Tuning a helical minibinder against a Moraxella DUF2059 protein

The binder covered a largely helical surface of the DUF2059 domain-containing protein from Moraxella, where methionines and other nonpolar side chains lay among charged ones. The binder itself had 77 residues and three helices.

Target sequence: MKIKSLLLLSTLFCASAFAAPSNQSLEELAKIMPYESTFYQAVVAPLEMERMAIAQGMAQDNTLTDDQRKKALKAFDDYAEGLIKSLDTKATKDGLKKSYLNAAKSFSQAEVDAMIAFYGSKDGQSALKKQDAVFESYMKSAGESNKKTVEAYENKHLKKMQDDVKKILNK

Starting binder: MRLMDRFDKLPPEGQREVLRRFARAAEIREPFAPLKGKYLSDIDDPEVRVAFQVYQQMMKDSYAELLAVVDRLLKEQ

The two are predicted to dock like this:
């Protein structure tokens, strides 16, 4: 029995699947994929969580007036707007493209070709625009359906995890 | 900014409920405070790297939960 003939067939079929993608195909992929908006969303989400932290801290301080609360949030909002605007430059966009092209080299040529064919189509573009809303709807339903299971596990195990983390990080 | 803009449209009672949920999630994350502002590439200890990955997931889950709660409360008003 010759196992070598199976390996030969496997290597022949895998040659195109393992080919590094051409620079031209990566450039075309970059025109299609929403790598810029993905990065800007990754900047915005932590800023929104920090704003919640500021709001929560002020809500626990009964000595603050409503005017003080509004002024504090405005100061943060002005800071956040300035940060987002400071990233809205050609230099940033050029760097994001370079970063995406380098990361996308991890795809095979066959994968890049398939992504261009689908995501470059009208239906592919429509799917990309809908993906966030579809994911949010899915996560809402899945979260509601599994709330009791998650809460039961947390009630039994959360405290030990928190204690273990404190020990690891305070060593 | 999806969360901020929607949160600000809520009446005060709705805002208080969102902040209560934020505070609960933040309390759960409190032991992870030493990891705030770090990157996985800054961390060599395998146990600490695992803790960092858990922390990142908790932050993502908290953001998604707050969006869902705000959207639900806006529809109920």
């Amino acid at each position: 029995m010759k196992i070598k003939s199976l390996l030969l067939l496997s290597t022949l079929f895998c040659a195109s699947a393992f080919a590094a993608p051409s620079n031209q195909s990566l450039e075309e992929l970059a025109k299609i994929m929403p790598y810029e908006s993905t990065f800007y969303q990754a900047v915005v989400a932590p800023l929104e969580m920090e704003r919640m932290a500021i709001a929560q801290g002020m809500a626990q301080d009964n000595t603050l007036t409503d005017d003080q609360r509004k002024k504090a949030l405005k100061a943060f909002d002005d800071y956040a707007e300035g940060l987002i605007k400071s990233l809205d430059t050609k230099a940033t966009k050029d760097g994001l493209k370079k970063s995406y092209l380098n990361a996308a080299k991890s795809f095979s040529q066959a994968e890049v070709d398939a992504m261009i064919a689908f995501y470059g189509s009208k239906d592919g573009q429509s799917a990309l625009k809908k993906q966030d809303a579809v994911f949010e709807s899915y996560m809402k339903s899945a979260g509601e359906s599994n709330k009791k299971t998650v809460e039961a596990y947390e009630n039994k195990h959360l405290k030990k995890m928190q204690d273990d983390v404190k020990k690891i990080l305070n060593k | 900014m999806r969360l901020m803009d929607r949160f600000d449209k809520l009446p005060p009672e709705g805002q208080r409920e969102v902040l209560r949920r934020f505070a609960r999630a933040a309390e759960i994350r409190e032991p992870f405070a030493p990891l705030k502002g770090k990157y996985l590439s800054d961390i060599d200890d395998p146990e600490v790297r695992v803790a960092f990955q858990v922390y990142q997931q908790m932050m993502k889950d908290s953001y998604a939960e707050l969006l869902a709660v705000v959207d639900r409360l806006l529809k109920e008003q």

All structures were modelled, and every verdict on binding was a prediction from those models, with nothing measured.

At the start, the binder's first helix met the target's Glu48, Arg51 and Met52. Its second ran from the target's Met49 and Gln56 to the stretch between Leu158 and Leu169, and its third touched both regions. Each round tested a set of binder mutations against the reference, the best design so far.

In the first round, A23N, S62E and Y63Q scored below the reference. Binder Tyr63 had lain against the target's Ala45, Glu48 and Met49. Glutamine kept the hydrogen bond to Glu48 but no longer packed against it, so the ring's broad face may have been missed. Binder Asn23 still met the target's Gln56, while Glu62 pressed a charged side chain against nonpolar Met49, another possible cost.

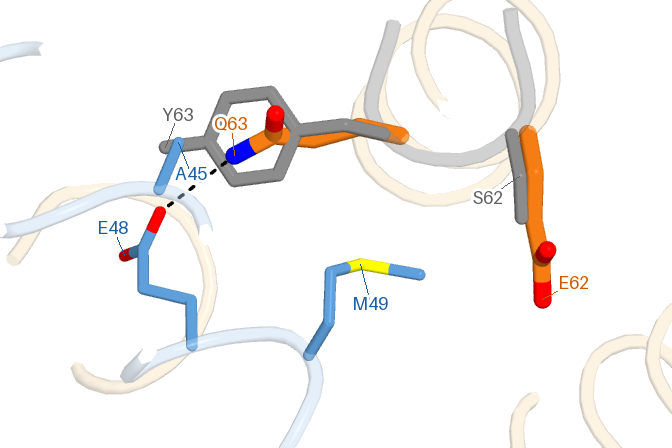
Binder mutations Y63Q and S62E beside target Ala45, Glu48 and Met49, with old side chains gray, new ones orange and target residues blue. These views use one predicted model apiece and draw its polar contacts as dashes; the text follows the consensus of the predictions, so the two can differ.

M1F, M4L and E47D were together predicted to diminish binding greatly. Binder Met1 had reached the target's Val44, Glu48, Ala80 and Ile84, and the stiffer phenylalanine lost Ile84. The shorter Asp47 only grazed the target's Ile168, while Leu4 kept its predecessor's contacts. These modest losses did not fully explain so large a drop.

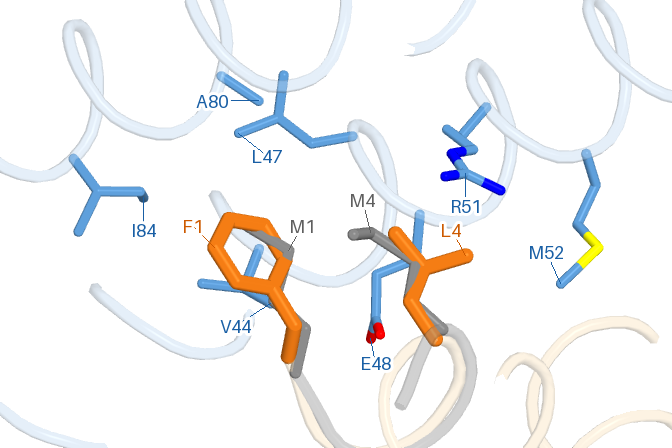
Binder M1F and M4L with target Val44, Glu48, Arg51, Ile84 and their neighbours.

The combination of M1Q, L3Y and F22L also scored far below the reference. It could not be placed reliably on the target, so its contacts were unknown. Binder Phe22 had rested on the target's Met49, Met52, Ala53 and Gln56, a patch that leucine might underfill, but both changes near the target's Glu48 were suspects too.

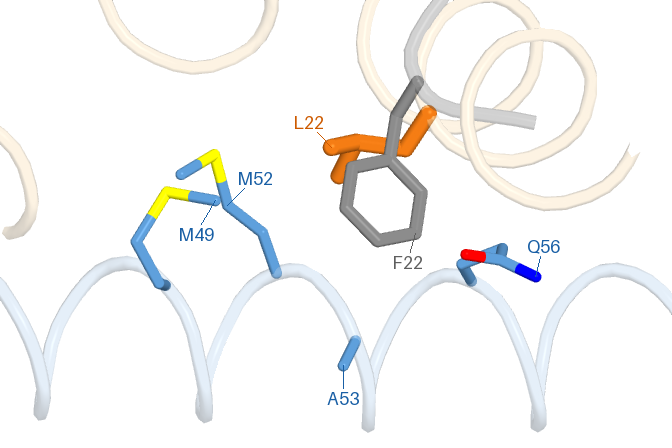
Binder F22L with target Met49, Met52, Ala53 and Gln56.

Next came F22L with E30R and F32M, which scored far below the reference, again without a dependable binding position. Binder Glu30 had only brushed the target's Lys166, but Phe32 had covered Met161 and Val165. Removing two aromatic rings plausibly weakened both ends of the second helix's footprint.

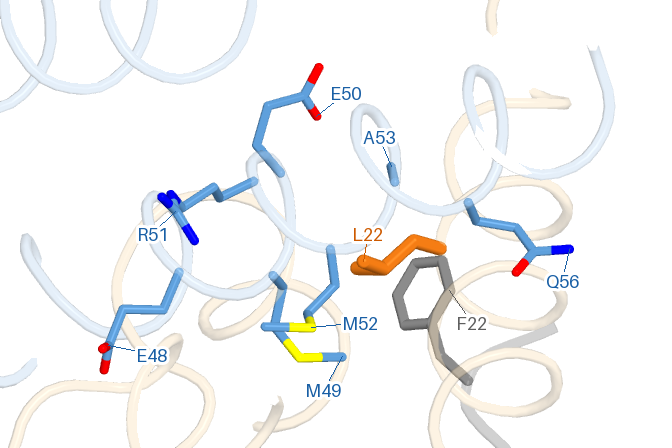
Binder F22L, overlaid on the earlier design's pose, with target Glu48 to Ala53 and Gln56.

R29M, K60Q and A64Y were predicted to boost binding, and this variant became the reference. Binder Ala64 had made no lasting contact, whereas tyrosine reached the target's Phe135, Glu136 and Met139, a largely nonpolar patch suited to a ring. Binder Arg6 and Leu67 also engaged the target's Glu136, though Arg6 came near the like-charged Lys140 and Leu3 packed less on Glu48. With Met29 off the target and Gln60 only skimming Phe135, Tyr64 was the likeliest contributor, although it was not tested alone.

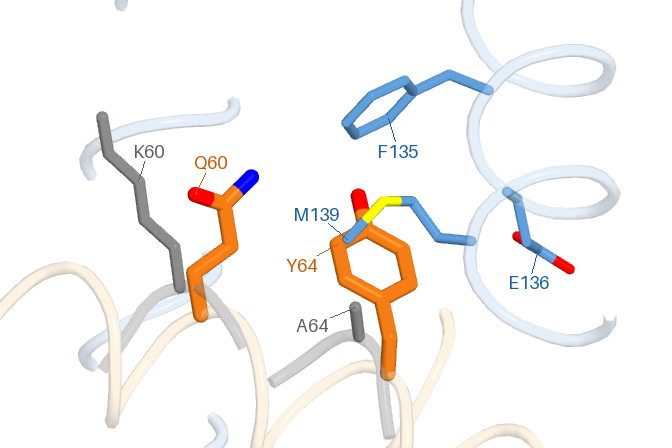
Binder A64Y and K60Q with target Phe135, Glu136 and Met139.

Adding F32V, D61I and D71E gave a design that scored far below the new reference. Valine lost the hold of binder Phe32 on the target's Met161 and hardly reached Val165, suggesting that it was too small. Ile61 made no stable contact. Binder Glu71 lost the salt bridge to target Lys140 while staying near the like-charged Glu136, and Arg6 lost its bridge to Glu136. A few gains elsewhere did not compensate.

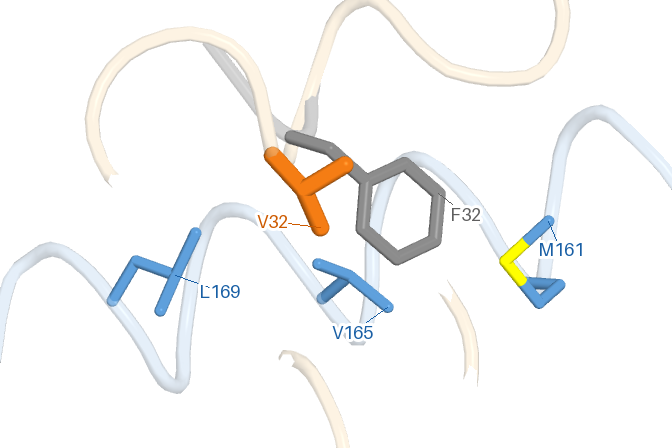
Binder F32V with target Met161, Val165 and Leu169.

The set R2K, F22Y and S62A scored above the reference and was carried forward. Binder Lys2 kept the backbone hydrogen bond to target Glu48 and the salt bridge to Glu136, and added a bridge to Asp132, which may have helped. Tyr22 preserved the ring and the same target partners as phenylalanine. Ala62, like serine, scarcely touched the target's Met49.

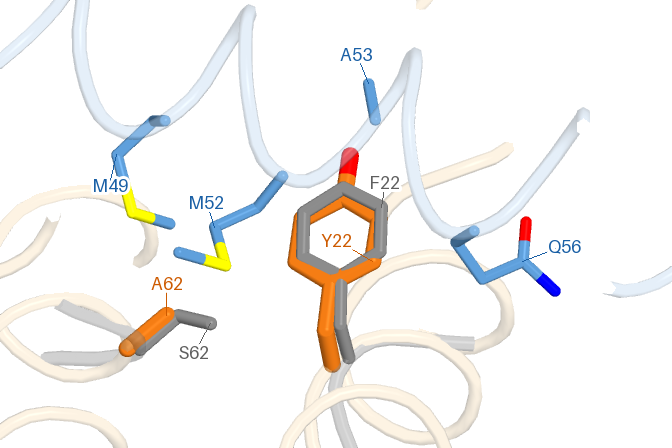
Binder F22Y and S62A with target Met49, Met52, Ala53 and Gln56.

With Y22L, F32W and M59D, predicted binding diminished sharply, and no trustworthy complex emerged. Leucine again displaced the ring at binder position 22. Tryptophan may have been too bulky for the target's Met161 and Val165, and aspartate put a charge where binder Met59 had lain against target Met49.

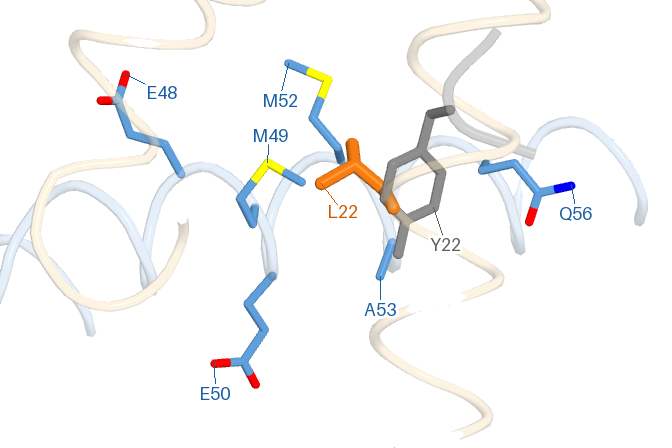
Binder Y22L, overlaid on the earlier design's pose, with target Glu48, Met49, Glu50, Met52, Ala53 and Gln56.

F7L, L66K and L67A likewise scored far below the reference and left the binder's placement uncertain. Binder Phe7 had contacted the target's Met52, Leu66 its Met49, and Leu67 its Glu136 and Lys140. Shrinking two nonpolar side chains and charging the third may have disturbed both the interface and the packing between the binder's helices.

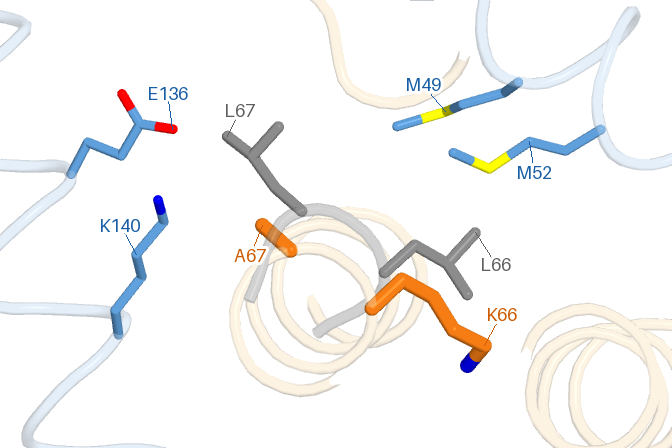
Binder L67A and L66K with target Met49, Met52, Glu136 and Lys140.

A round with M1R, L19K and M59L was predicted to diminish binding. Binder Arg1 left the target's Ile84 and only glanced off Val44, Glu48 and Glu81, consistent with a site that preferred a flexible nonpolar chain. Binder Lys19 still lay on the target's Ala55 and Gln56, with no salt bridge to reward its charge, and Leu59 lost the target's Met49.

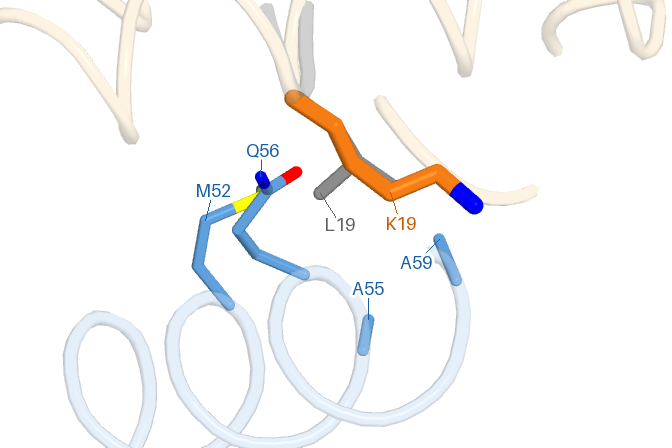
Binder L19K with target Met52, Ala55, Gln56 and Ala59.

L3Y, R24Q and L35F scored far below the reference. Binder Tyr3 kept the contacts with target Glu48 and Met52, Phe35 stayed on Leu169, and Gln24 gave up only a marginal touch on Leu158. Elsewhere, binder Lys2 lost its bridge to target Glu136 and Val48 slipped off Leu169. The larger rings may have shifted their neighbours, but the contacts explained the size of the fall poorly.

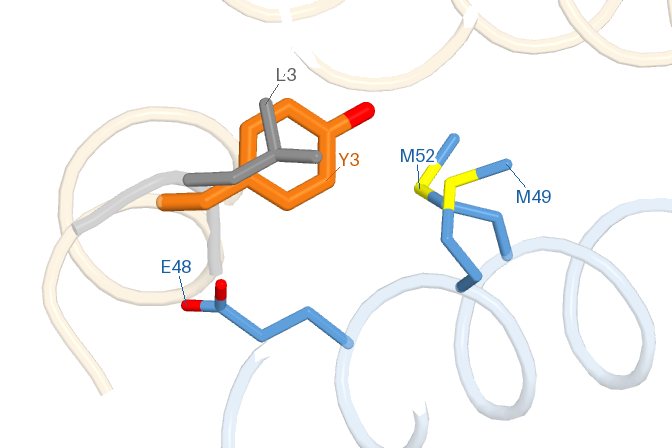
Binder L3Y with target Glu48, Met49 and Met52.

E27Y, M59Q and Q60M scored level with the reference, which was retained. Binder position 27 bonded to the target's Gln162 through the backbone, and tyrosine preserved that bond. Binder Gln59 lost the target's Met49, while Met60 settled on Phe135 and Arg24 gained a salt bridge to Glu154. The changes may have cancelled, or mattered little.

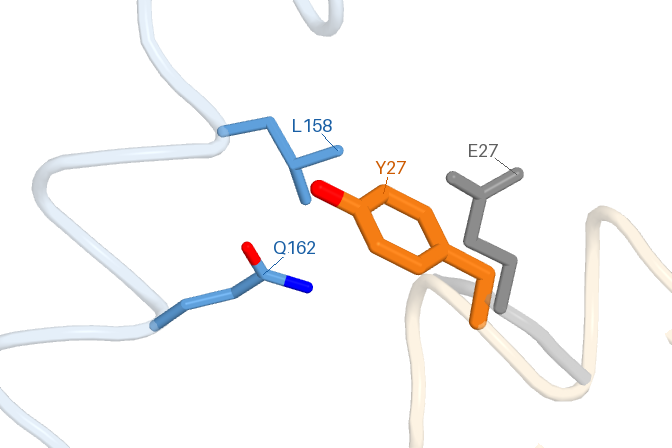
Binder E27Y with target Leu158 and Gln162.

Predicted binding diminished steeply with F7V, A62Y and A68Y. Binder Val7 no longer reached the target's Met52, and Leu3 lost that residue too. Tyr62 barely met the target's Glu154, while Tyr68 added Glu144 to its contact with Lys140. The binder also lost the bridge from Lys2 to target Glu136 and the bond from Glu27 to target Gln162. Uncovering Met52 was one plausible cause, and crowding by the tyrosines another.

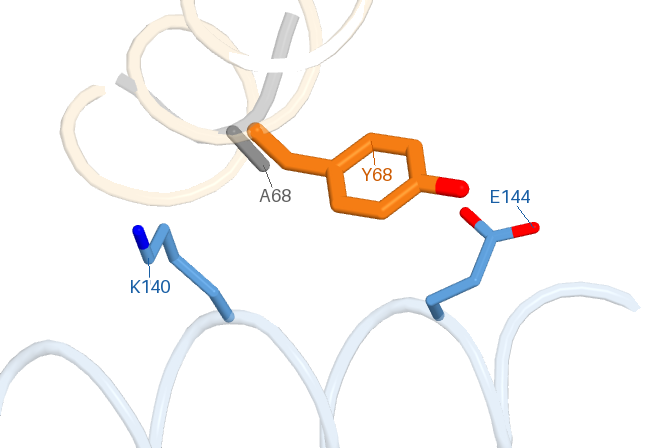
Binder A68Y with target Lys140 and Glu144.

The variant carrying K2H, A23Q and E47F scored below the reference. Histidine, shorter and mostly uncharged, lost the bridges from binder position 2 to target Asp132 and Glu136, along with the backbone bond to Glu48. Binder Phe47 abandoned the target's Ile168 and Lys171, and Asp45 also lost its bridge to Lys171. New hydrogen bonds from binder Gln23 to target Gln56 and Gln60 apparently could not replace these charge pairs.

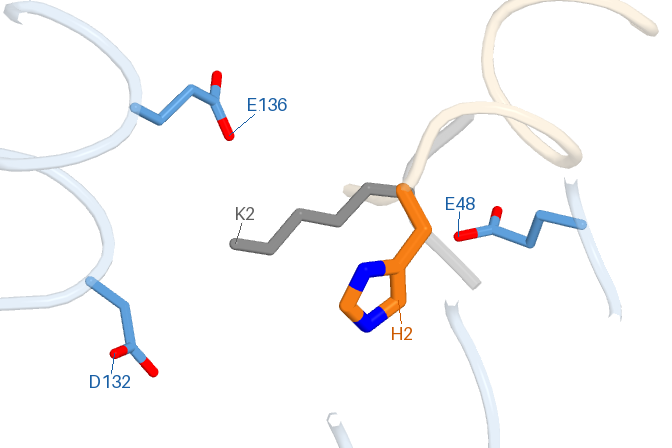
Binder K2H with target Glu48, Asp132 and Glu136.

M4R, Y63F and Y64I left predicted binding about unchanged, and the reference stood. Binder Arg4 kept the backbone bond to target Glu48 and formed salt bridges with Asp77 and Glu81. Phe63 lost the hydrogen bond to target Glu48 but retained the ring's packing. Binder Ile64 held only the target's Phe135, and Arg6 lost its bridge to Glu136. The new charge pairs may have offset these losses.

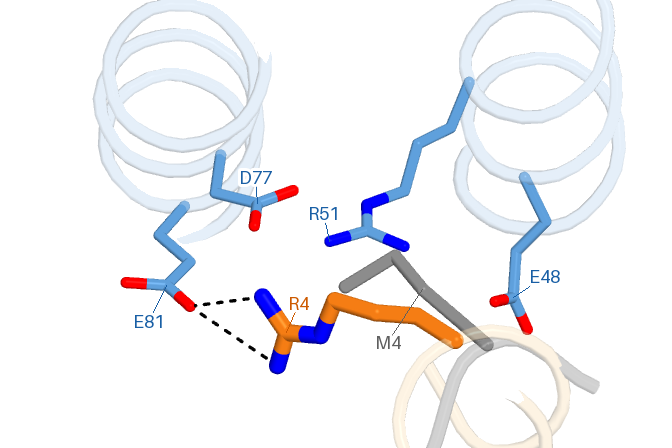
Binder M4R with target Glu48, Arg51, Asp77 and Glu81.

The best design overall came from the seventh round and carried R2K, F22Y, R29M, K60Q, S62A and A64Y. It scored far above the starting binder, with a confidently modelled interface.

Final binder: MKLMDRFDKLPPEGQREVLRRYARAAEIMEPFAPLKGKYLSDIDDPEVRVAFQVYQQMMQDAYYELLAVVDRLLKEQ

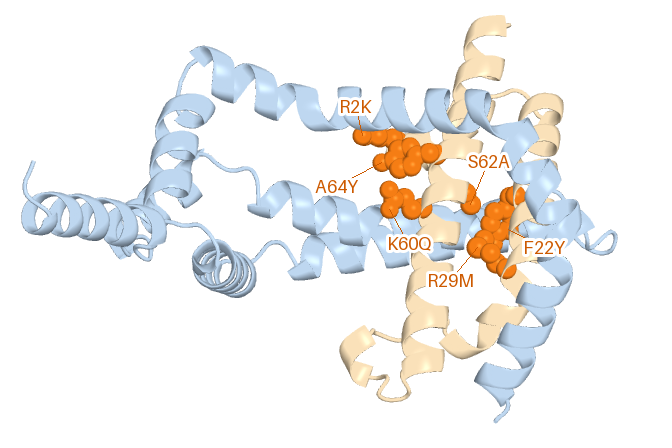
The whole final complex, with the target pale blue, the binder pale orange and side chains that differ from the start as orange spheres.

Because mutations always came in groups, the preferences at single positions remained inferences. The predictions favored nonpolar cover for the target's Met49 and Met52, with phenylalanine or tyrosine at binder positions 22 and 63 and phenylalanine at 7. They also favored binder Phe32 against target Met161 and Val165, Met1 against Val44 and Ile84, and a sizeable nonpolar or aromatic side chain at 64 against Phe135. Around these, the best models paired binder Lys2 with target Asp132 and Glu136, and acidic residues at 45 and 47 with Lys171, while the binder's first helix kept its backbone bonds to Glu48. The changes to avoid, as predicted, were leucine at 22, smaller side chains at 7, either smaller or larger ones at 32, tyrosine at 3, and charged residues in place of the nonpolar ones at 1, 19 and 66.